Designing a minibinder against a DUF4890 domain-containing protein

A long, exposed helix offers a binder little to enclose, so affinity has to be assembled from contacts spread along its length. In this DUF4890 domain-containing protein from Bacteroidota, the helical site also changes chemistry as it goes, from leucines and phenylalanines to polar side chains, arginines and lysines. A 92-residue minibinder meets it with two helices.

Target sequence: MRKKILLLTAFSFVFSNMSFAQNFERVVRQQKASINSIYKKKRIAQREYYKLMDEQHVIGNTIKKYKRDGYFSPEEKNKIAAKQRRAADRIRRYQRNRERY

Starting binder: SHRLRRLLRRQLRQFLDQLQQNLVMFTNLSRLILENQKDLIEINEEEKGKDEEEKKKAKEEIKKEIKELKKMLIETIIQIIITIIMIIIINQ

Structure prediction before any mutation:
């Protein structure tokens, strides 16, 4: 029982660290798809579209940089998660503000 | 021990955060798929005005987008299931 619990605990730490990069990359893909959808439906202006997509490119490049180092530190994970949270908030705000140009 | 319990609680919070993120992702992907399916239906219901070749290209592009969204949705579902299993294991 103790040996089994230790193996499962070690596996959960390894799995958690490996899955963060895949999850972050999937969020970038989903947020880009959302931005394209609301732009096609004219819910945001062209200027807002480019600002949102530029933010996604910056986030994507940051993920690639951290992934190249071989794993994500807790600090790096928090930084990416915060950037993606702010991006999600901005997508919602721009739809409410509806930039007219 | 006390240290192991703290580590497991921290790991549990991380998995709960991942679950929440993936549930939001599931909702967003489902909505995007439905919106694209609606767009596809609307193109099929157009009676006139557009070149049939242009309509065919537009439908193909929408179908490709739906396929990519469904792939992401499947990945998200798998991650949710695995994360729930890990939460159950930690709480034993």
């Amino acid at each position: 029982m103790r040996k089994k619990i230790l193996l499962l605990t070690a596996f959960s730490f390894v799995f958690s660290n490996m899955s963060f990069a895949q999850n972050f990359e999937r969020v970038v893909r989903q947020q880009k798809a959302s931005i394209n959808s609301i732009y096609k439906k004219k819910r945001i202006a062209q200027r807002e579209y480019y600002k949102l997509m530029d933010e996604q490119h910056v986030i994507g490049n940051t993920i690639k940089k951290y992934k190249r180092d071989g794993y994500f530190s807790p600090e790096e994970k928090n930084k990416i998660a915060a950037k993606q949270r702010r991006a999600a908030d901005r997508i919602r705000r721009y739809q409410r503000n509806r930039e007219r140009y | 021990s006390h240290r192991l319990r703290r580590l497991l609680r921290r790991q549990l919070r991380q998995f709960l955060d991942q679950l929440q993120q993936n549930l939001v992702m599931f909702t967003n992907l489902s909505r995007l798929i439905l919106e694209n399916q609606k767009d596809l239906i609307e193109i099929n219901e157009e009676e006139k005005g557009k070149d049939e070749e242009e309509k065919k290209k537009a439908k193909e592009e929408i179908k490709k987008e739906i396929k990519e969204l469904k792939k992401m949705l499947i990945e998200t579902i798998i991650q949710i299931i695995i994360t729930i299993i890990m939460i159950i294991i930690i709480n034993q």

All structures and binding changes here are computed, not measured, and reflect how a structure prediction model judges each variant's interface. Replacements are always in the binder, and each variant is compared with the parent sequence, the best design so far.

Glu35→Tyr/Glu75→Ala is a far poorer predicted binder. In the parent sequence, Glu35 on the first helix hydrogen-bonds to target Ser37, and Glu75 on the second forms a salt bridge with target Arg29. With both carboxylates gone, the binder cannot be placed reliably, and neither replacement can be singled out.

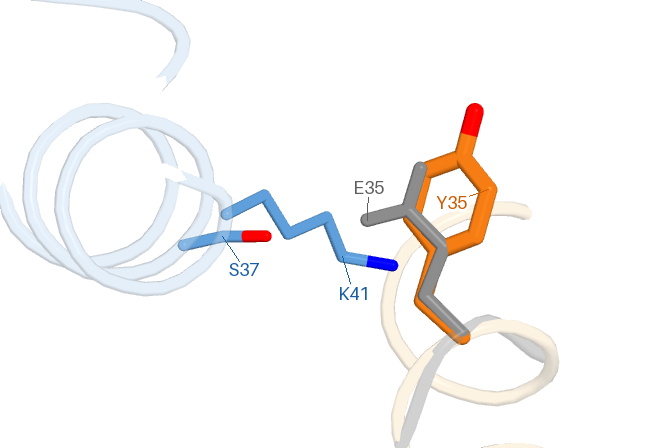
Glu35→Tyr overlaid on the parent pose, with the old side chain gray, the new one orange, and target Ser37 and Lys41 blue. The close-ups each come from a single predicted structure, whose polar contacts are dashed; only those that persist from model to model count as bonds in the text.

With Leu8→Glu/Met25→Phe, computed binding drops steeply. Binder Leu8 only grazes target Thr9, whereas Met25 lies against target Arg26, Val27 and Gln30. No dependable complex emerges; either a charge near the hydrophobic end or a rigid ring at the center could be responsible.

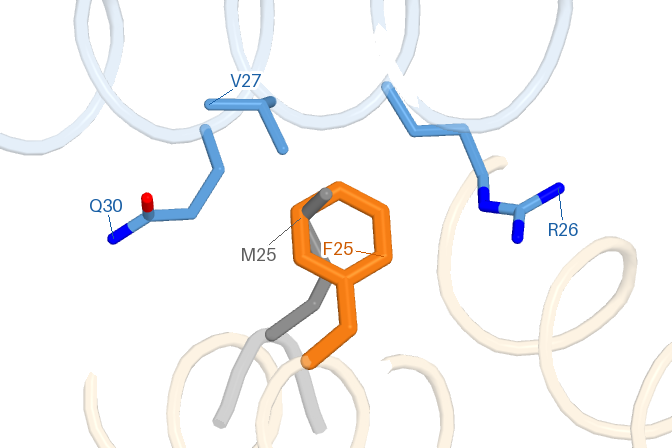
Met25→Phe beside target Arg26, Val27 and Gln30.

Met25→Phe/Met86→Gln is also a much poorer predicted binder, again of uncertain placement. Glutamine puts a polar amide where methionine rests on target Phe11 and Ser12. Phe25 is a suspect because both setbacks share it, but it has company each time.

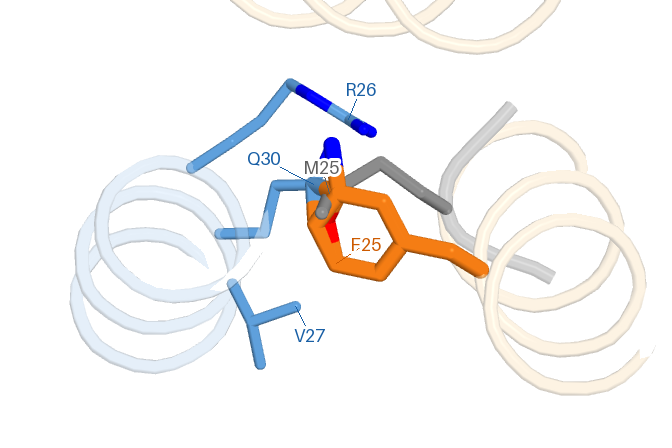
Met25→Phe with target Arg26, Val27 and Gln30 around it.

Asp39→Tyr raises computed binding. The short aspartate, late in the first helix, hardly reaches target Lys41, while tyrosine lies against target Lys40, plausibly using its ring to cover the lysine's methylenes. Far away, binder Leu7 picks up target Thr9. This variant becomes the parent sequence.

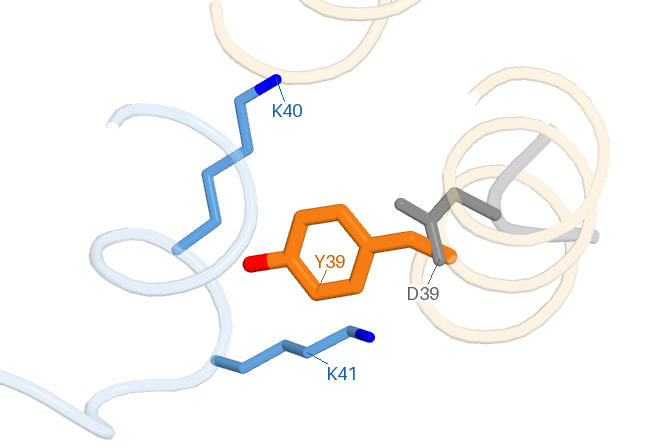
Asp39→Tyr near target Lys40 and Lys41.

Glu75→Ser sends computed binding sharply down, leaving no trustworthy arrangement of the chains. Short, neutral serine cannot reproduce the salt bridge to target Arg29. That pairing therefore looks important, and its loss may also explain the earlier variant containing Ala75.

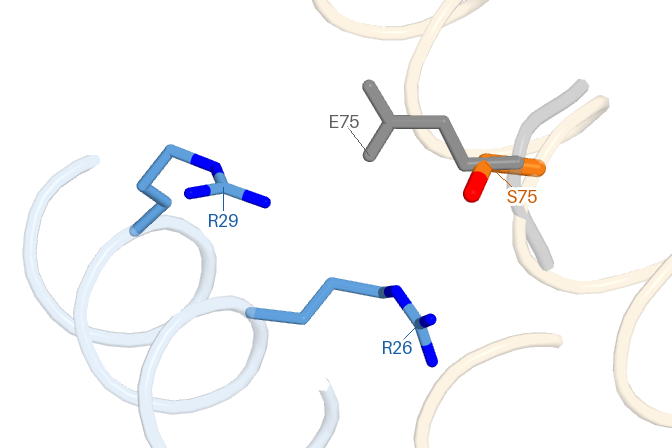
Glu75→Ser opposite target Arg26 and Arg29.

Gln18→Arg/Ile89→Val makes a far poorer predicted binder. Arginine turns a loose approach into a hydrogen bond with target Ser19, and valine still touches target Leu8. However, binder Leu4 leaves target Ile5, and binder Leu7 and Leu8 leave target Thr9. Losing that packing seems to outweigh the new bond.

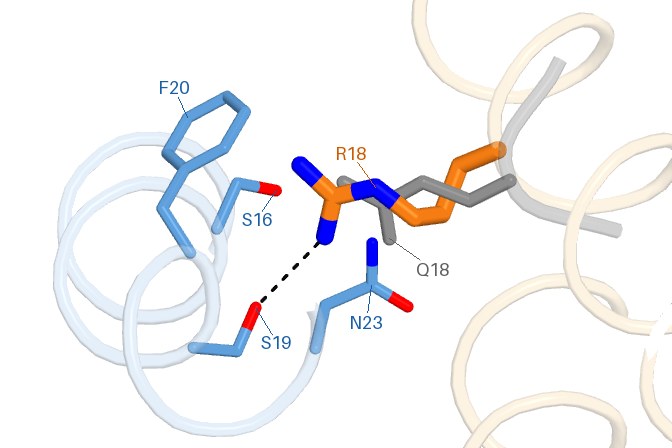
Gln18→Arg among target Ser16, Ser19, Phe20 and Asn23.

After Ile62→Leu, computed binding is essentially unchanged. This second-helix isoleucine merely brushes target Lys40, and leucine makes no consistent contact, as suits a peripheral position. Binder Gln11 loses target Phe13 at little apparent cost. The parent sequence stays.

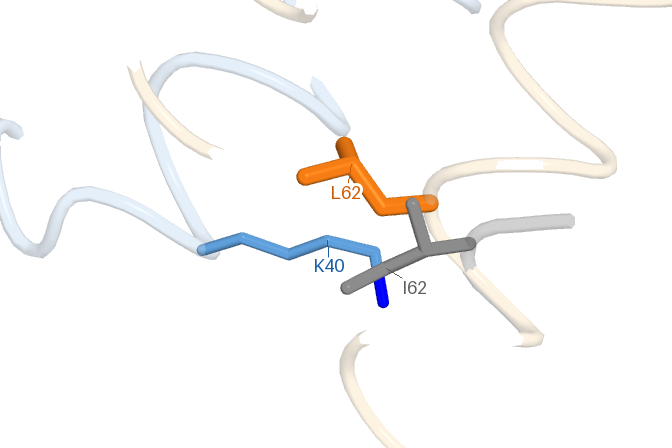
Ile62→Leu near target Lys40.

Leu32→Phe lowers computed binding greatly. Leucine sits over the target's small Ala33 and Ser34, while the ring meets Gln30 and Ser34. Binder Asn28 and Tyr39 lose their packing, although Gln11 gains a hydrogen bond to the backbone of target Ser12. The helices probably approach too closely here to take a ring comfortably.

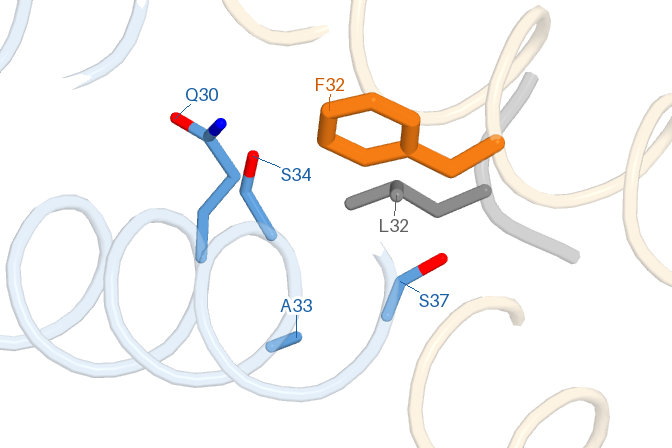
Leu32→Phe facing target Gln30, Ala33, Ser34 and Ser37.

Leu32→Gly/Tyr39→Ile is a much poorer predicted binder. Glycine has no side chain to cover target Ala33 and Ser34, isoleucine only skims target Ser37 and Lys40, and the binder sits differently. Lost packing and glycine's weak helix propensity could both contribute.

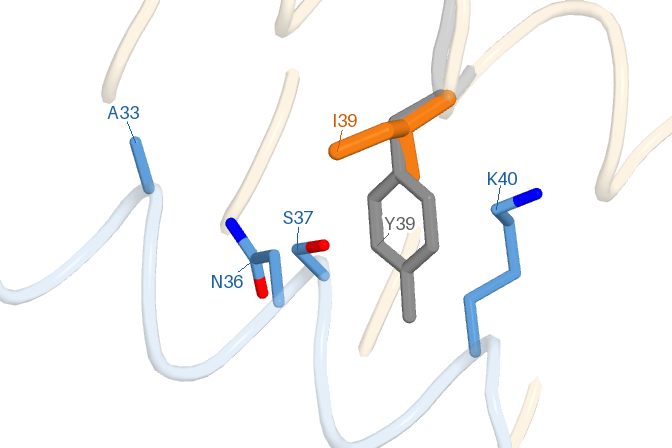
Tyr39→Ile near target Ala33, Asn36, Ser37 and Lys40, with the old binder overlaid on the new pose.

For Gln11→Lys/Tyr39→Lys, computed binding falls a long way, and no reliable docking remains. In the parent sequence, Gln11 rests on target Ser12 and Phe13, and Tyr39 on target Lys40. Repulsion from this basic target is a plausible cause, particularly at position 39.

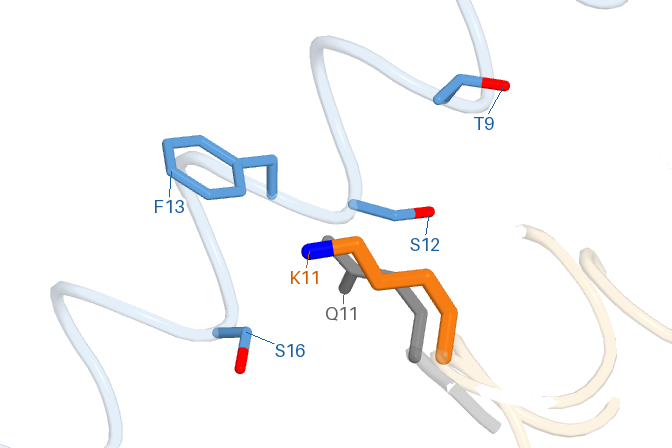
Gln11→Lys overlaid on the parent pose, beside target Thr9, Ser12, Phe13 and Ser16.

Gln11→Leu/Gln18→Thr gives a poorer predicted binder. Leucine keeps target Ser12 but loses Phe13, and threonine scarcely reaches target Asn23. Binder Gln14 also loses its hydrogen bond to target Ser16, and Met86 its contact with target Phe15. The longer glutamines may help seat this stretch.

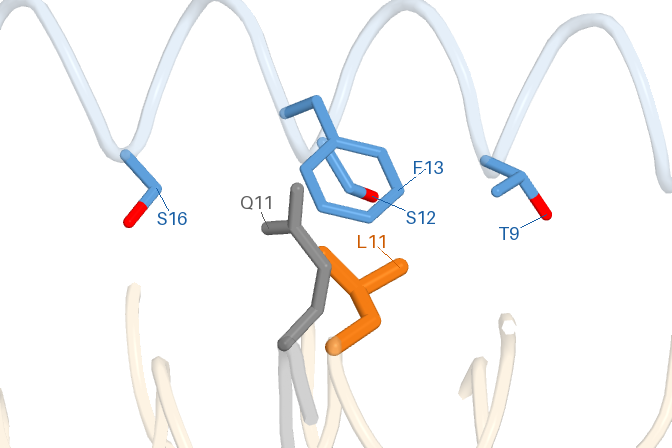
Gln11→Leu alongside target Thr9, Ser12, Phe13 and Ser16.

Met25→Leu/Met72→Leu gives a better predicted binder. Leu25 retains target Arg26, Val27 and Gln30, while position 72 extends from target Arg29 to Arg26 and Gln30 as well. Binder Asn22 gains a hydrogen bond to target Asn23, and binder Gln79 settles against target Arg26. The price is Tyr39's packing on target Lys40 and binder Glu68's salt bridge to target Arg29. Less flexible leucines may fit the center more snugly, though their contributions cannot be separated. Both are carried forward.

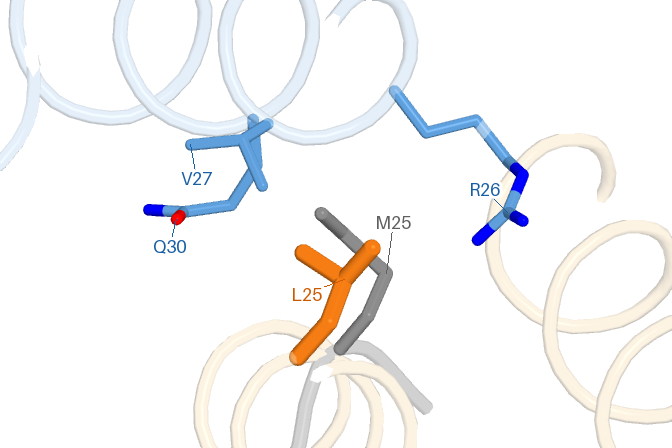
Met25→Leu against target Arg26, Val27 and Gln30.

With Glu35→Leu/Ile89→Ser, computed binding goes down. The binder shifts, taking position 35 from the vicinity of target Lys41 to target Ala88, Asp89 and Arg92, while serine gives up target Leu8 and just grazes Arg2. Removing hydrophobic surface at one end and adding it at the other may encourage this alternative arrangement.

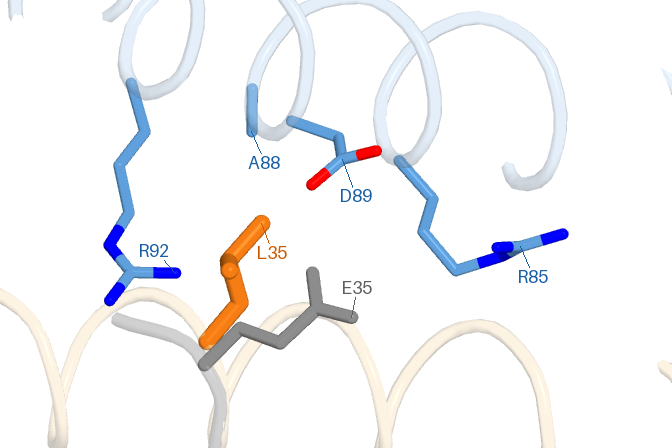
Glu35→Leu near target Arg85, Ala88, Asp89 and Arg92, with the old binder overlaid on the new pose.

With Gln14→Glu/Glu35→Tyr, computed binding goes up. Glu14 preserves the hydrogen bond to target Ser16 and the contact with Phe20, and adds a salt bridge to target Lys77. Tyr35 lies along target Ser37 and Lys41, where glutamate had little purchase. Binder Glu42 pairs with target Lys41 as binder Glu65 releases Lys40. Either replacement could supply the gain, and both enter the parent sequence. Tyr35's acceptance here further implicates Ala75 in the first variant.

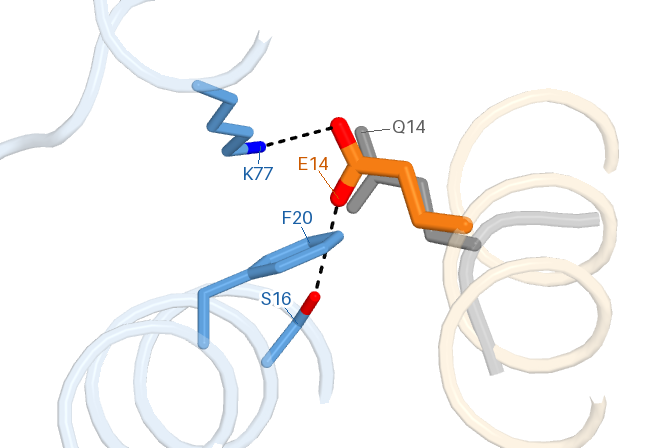
Gln14→Glu with target Ser16, Phe20 and Lys77.

Glu61→Trp leaves computed binding about level. The indole rests against target Asn36 and Lys40, where glutamate had only a glancing contact with the lysine. Extra packing at this edge apparently adds little, and Glu61 is retained.

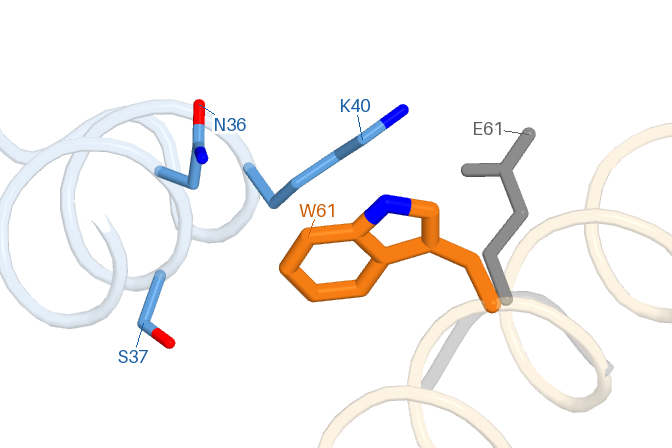
Glu61→Trp beside target Asn36, Ser37 and Lys40.

Met86→Tyr is a poorer predicted binder. Methionine spans target Phe11, Ser12 and Phe15, whereas tyrosine keeps only Phe15. Binder Leu4 and Leu8 also lose target Thr9, and binder Gln18 its hydrogen bond to target Asn23. A flexible, nonpolar chain probably follows this aromatic surface more closely.

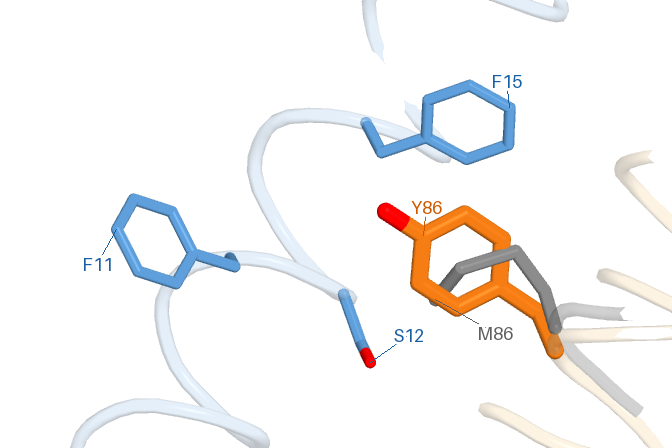
Met86→Tyr facing target Phe11, Ser12 and Phe15.

Glu61→Ala/Gln79→Arg cuts computed binding severely, and the complex becomes ill-defined. Glu61 is marginal, but Gln79 hydrogen-bonds to target Ser19 and leans on target Arg26. Placing one arginine against another is the likelier problem, although it is not tested alone.

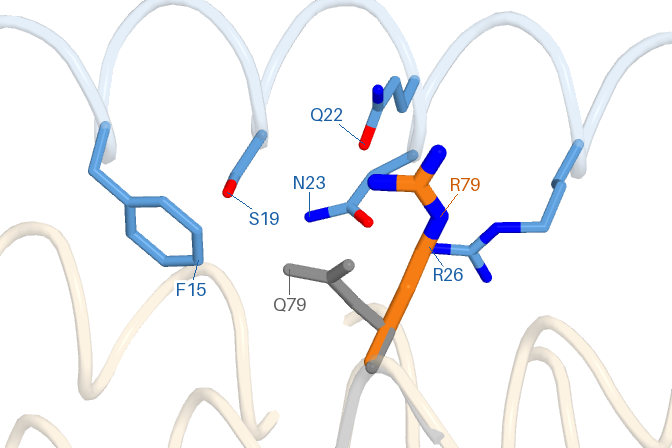
Gln79→Arg overlaid on the parent pose, among target Phe15, Ser19, Gln22, Asn23 and Arg26.

Ile90→Asn makes no appreciable difference to computed binding. Isoleucine, near the binder's C-terminus, lightly touches target Leu8 and Ser12. Asparagine hydrogen-bonds to that serine, but binder Leu4 and Leu8 lose target Thr9, perhaps cancelling the benefit. The replacement is not kept.

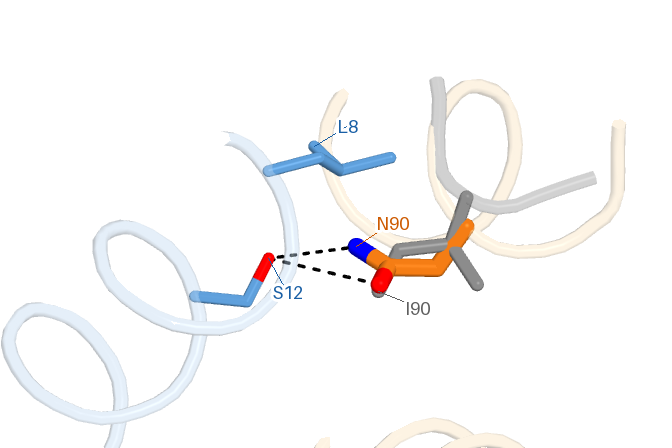
Ile90→Asn near target Leu8 and Ser12.

The best design overall carries Gln14→Glu/Met25→Leu/Glu35→Tyr/Asp39→Tyr/Met72→Leu. It is a far better predicted binder than the start, with a confidently modelled interface.

Final binder: SHRLRRLLRRQLREFLDQLQQNLVLFTNLSRLILYNQKYLIEINEEEKGKDEEEKKKAKEEIKKEIKELKKLLIETIIQIIITIIMIIIINQ

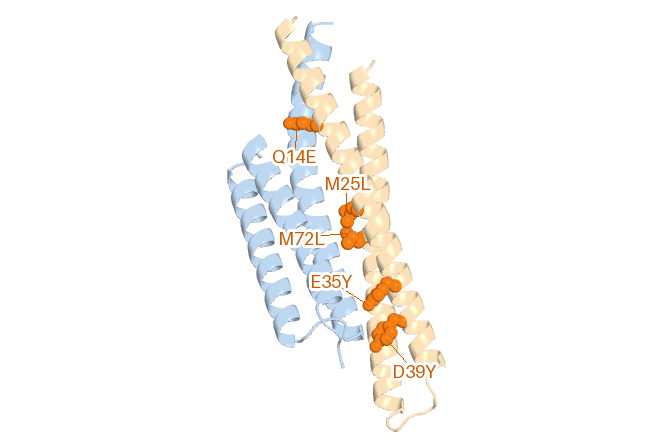
The final complex, with the target pale blue, the binder pale orange, and side chains that differ from the start as orange spheres.

The predictions favor a binder that follows the target's changing chemistry. At the hydrophobic end, binder Leu4, Leu7, Leu8, Phe15, Ile82, Met86 and Ile89 supply nonpolar cover, with methionine preferred to tyrosine at 86. Next come polar partners: binder Glu14 for target Ser16 and Lys77, then binder Gln18, Asn22, Thr76 and Gln79 for hydrogen bonds among target Ser16, Ser19, Asn23 and Arg26.

At the center, they favor leucines at binder positions 25, 32 and 72, and glutamate at 75 opposite target Arg29. At the basic end, binder Tyr35 and Tyr39 lie against target Lys41 while binder Glu42 answers its charge, and Tyr39 now hydrogen-bonds to the backbone of target Lys40.

The clearest things to avoid are removing the acid at binder position 75 and putting phenylalanine at 32. Paired replacements also cast doubt on phenylalanine at 25, glycine at 32 and new positive charges along the interface. Added contacts at peripheral positions 61 and 90 bring no predicted gain.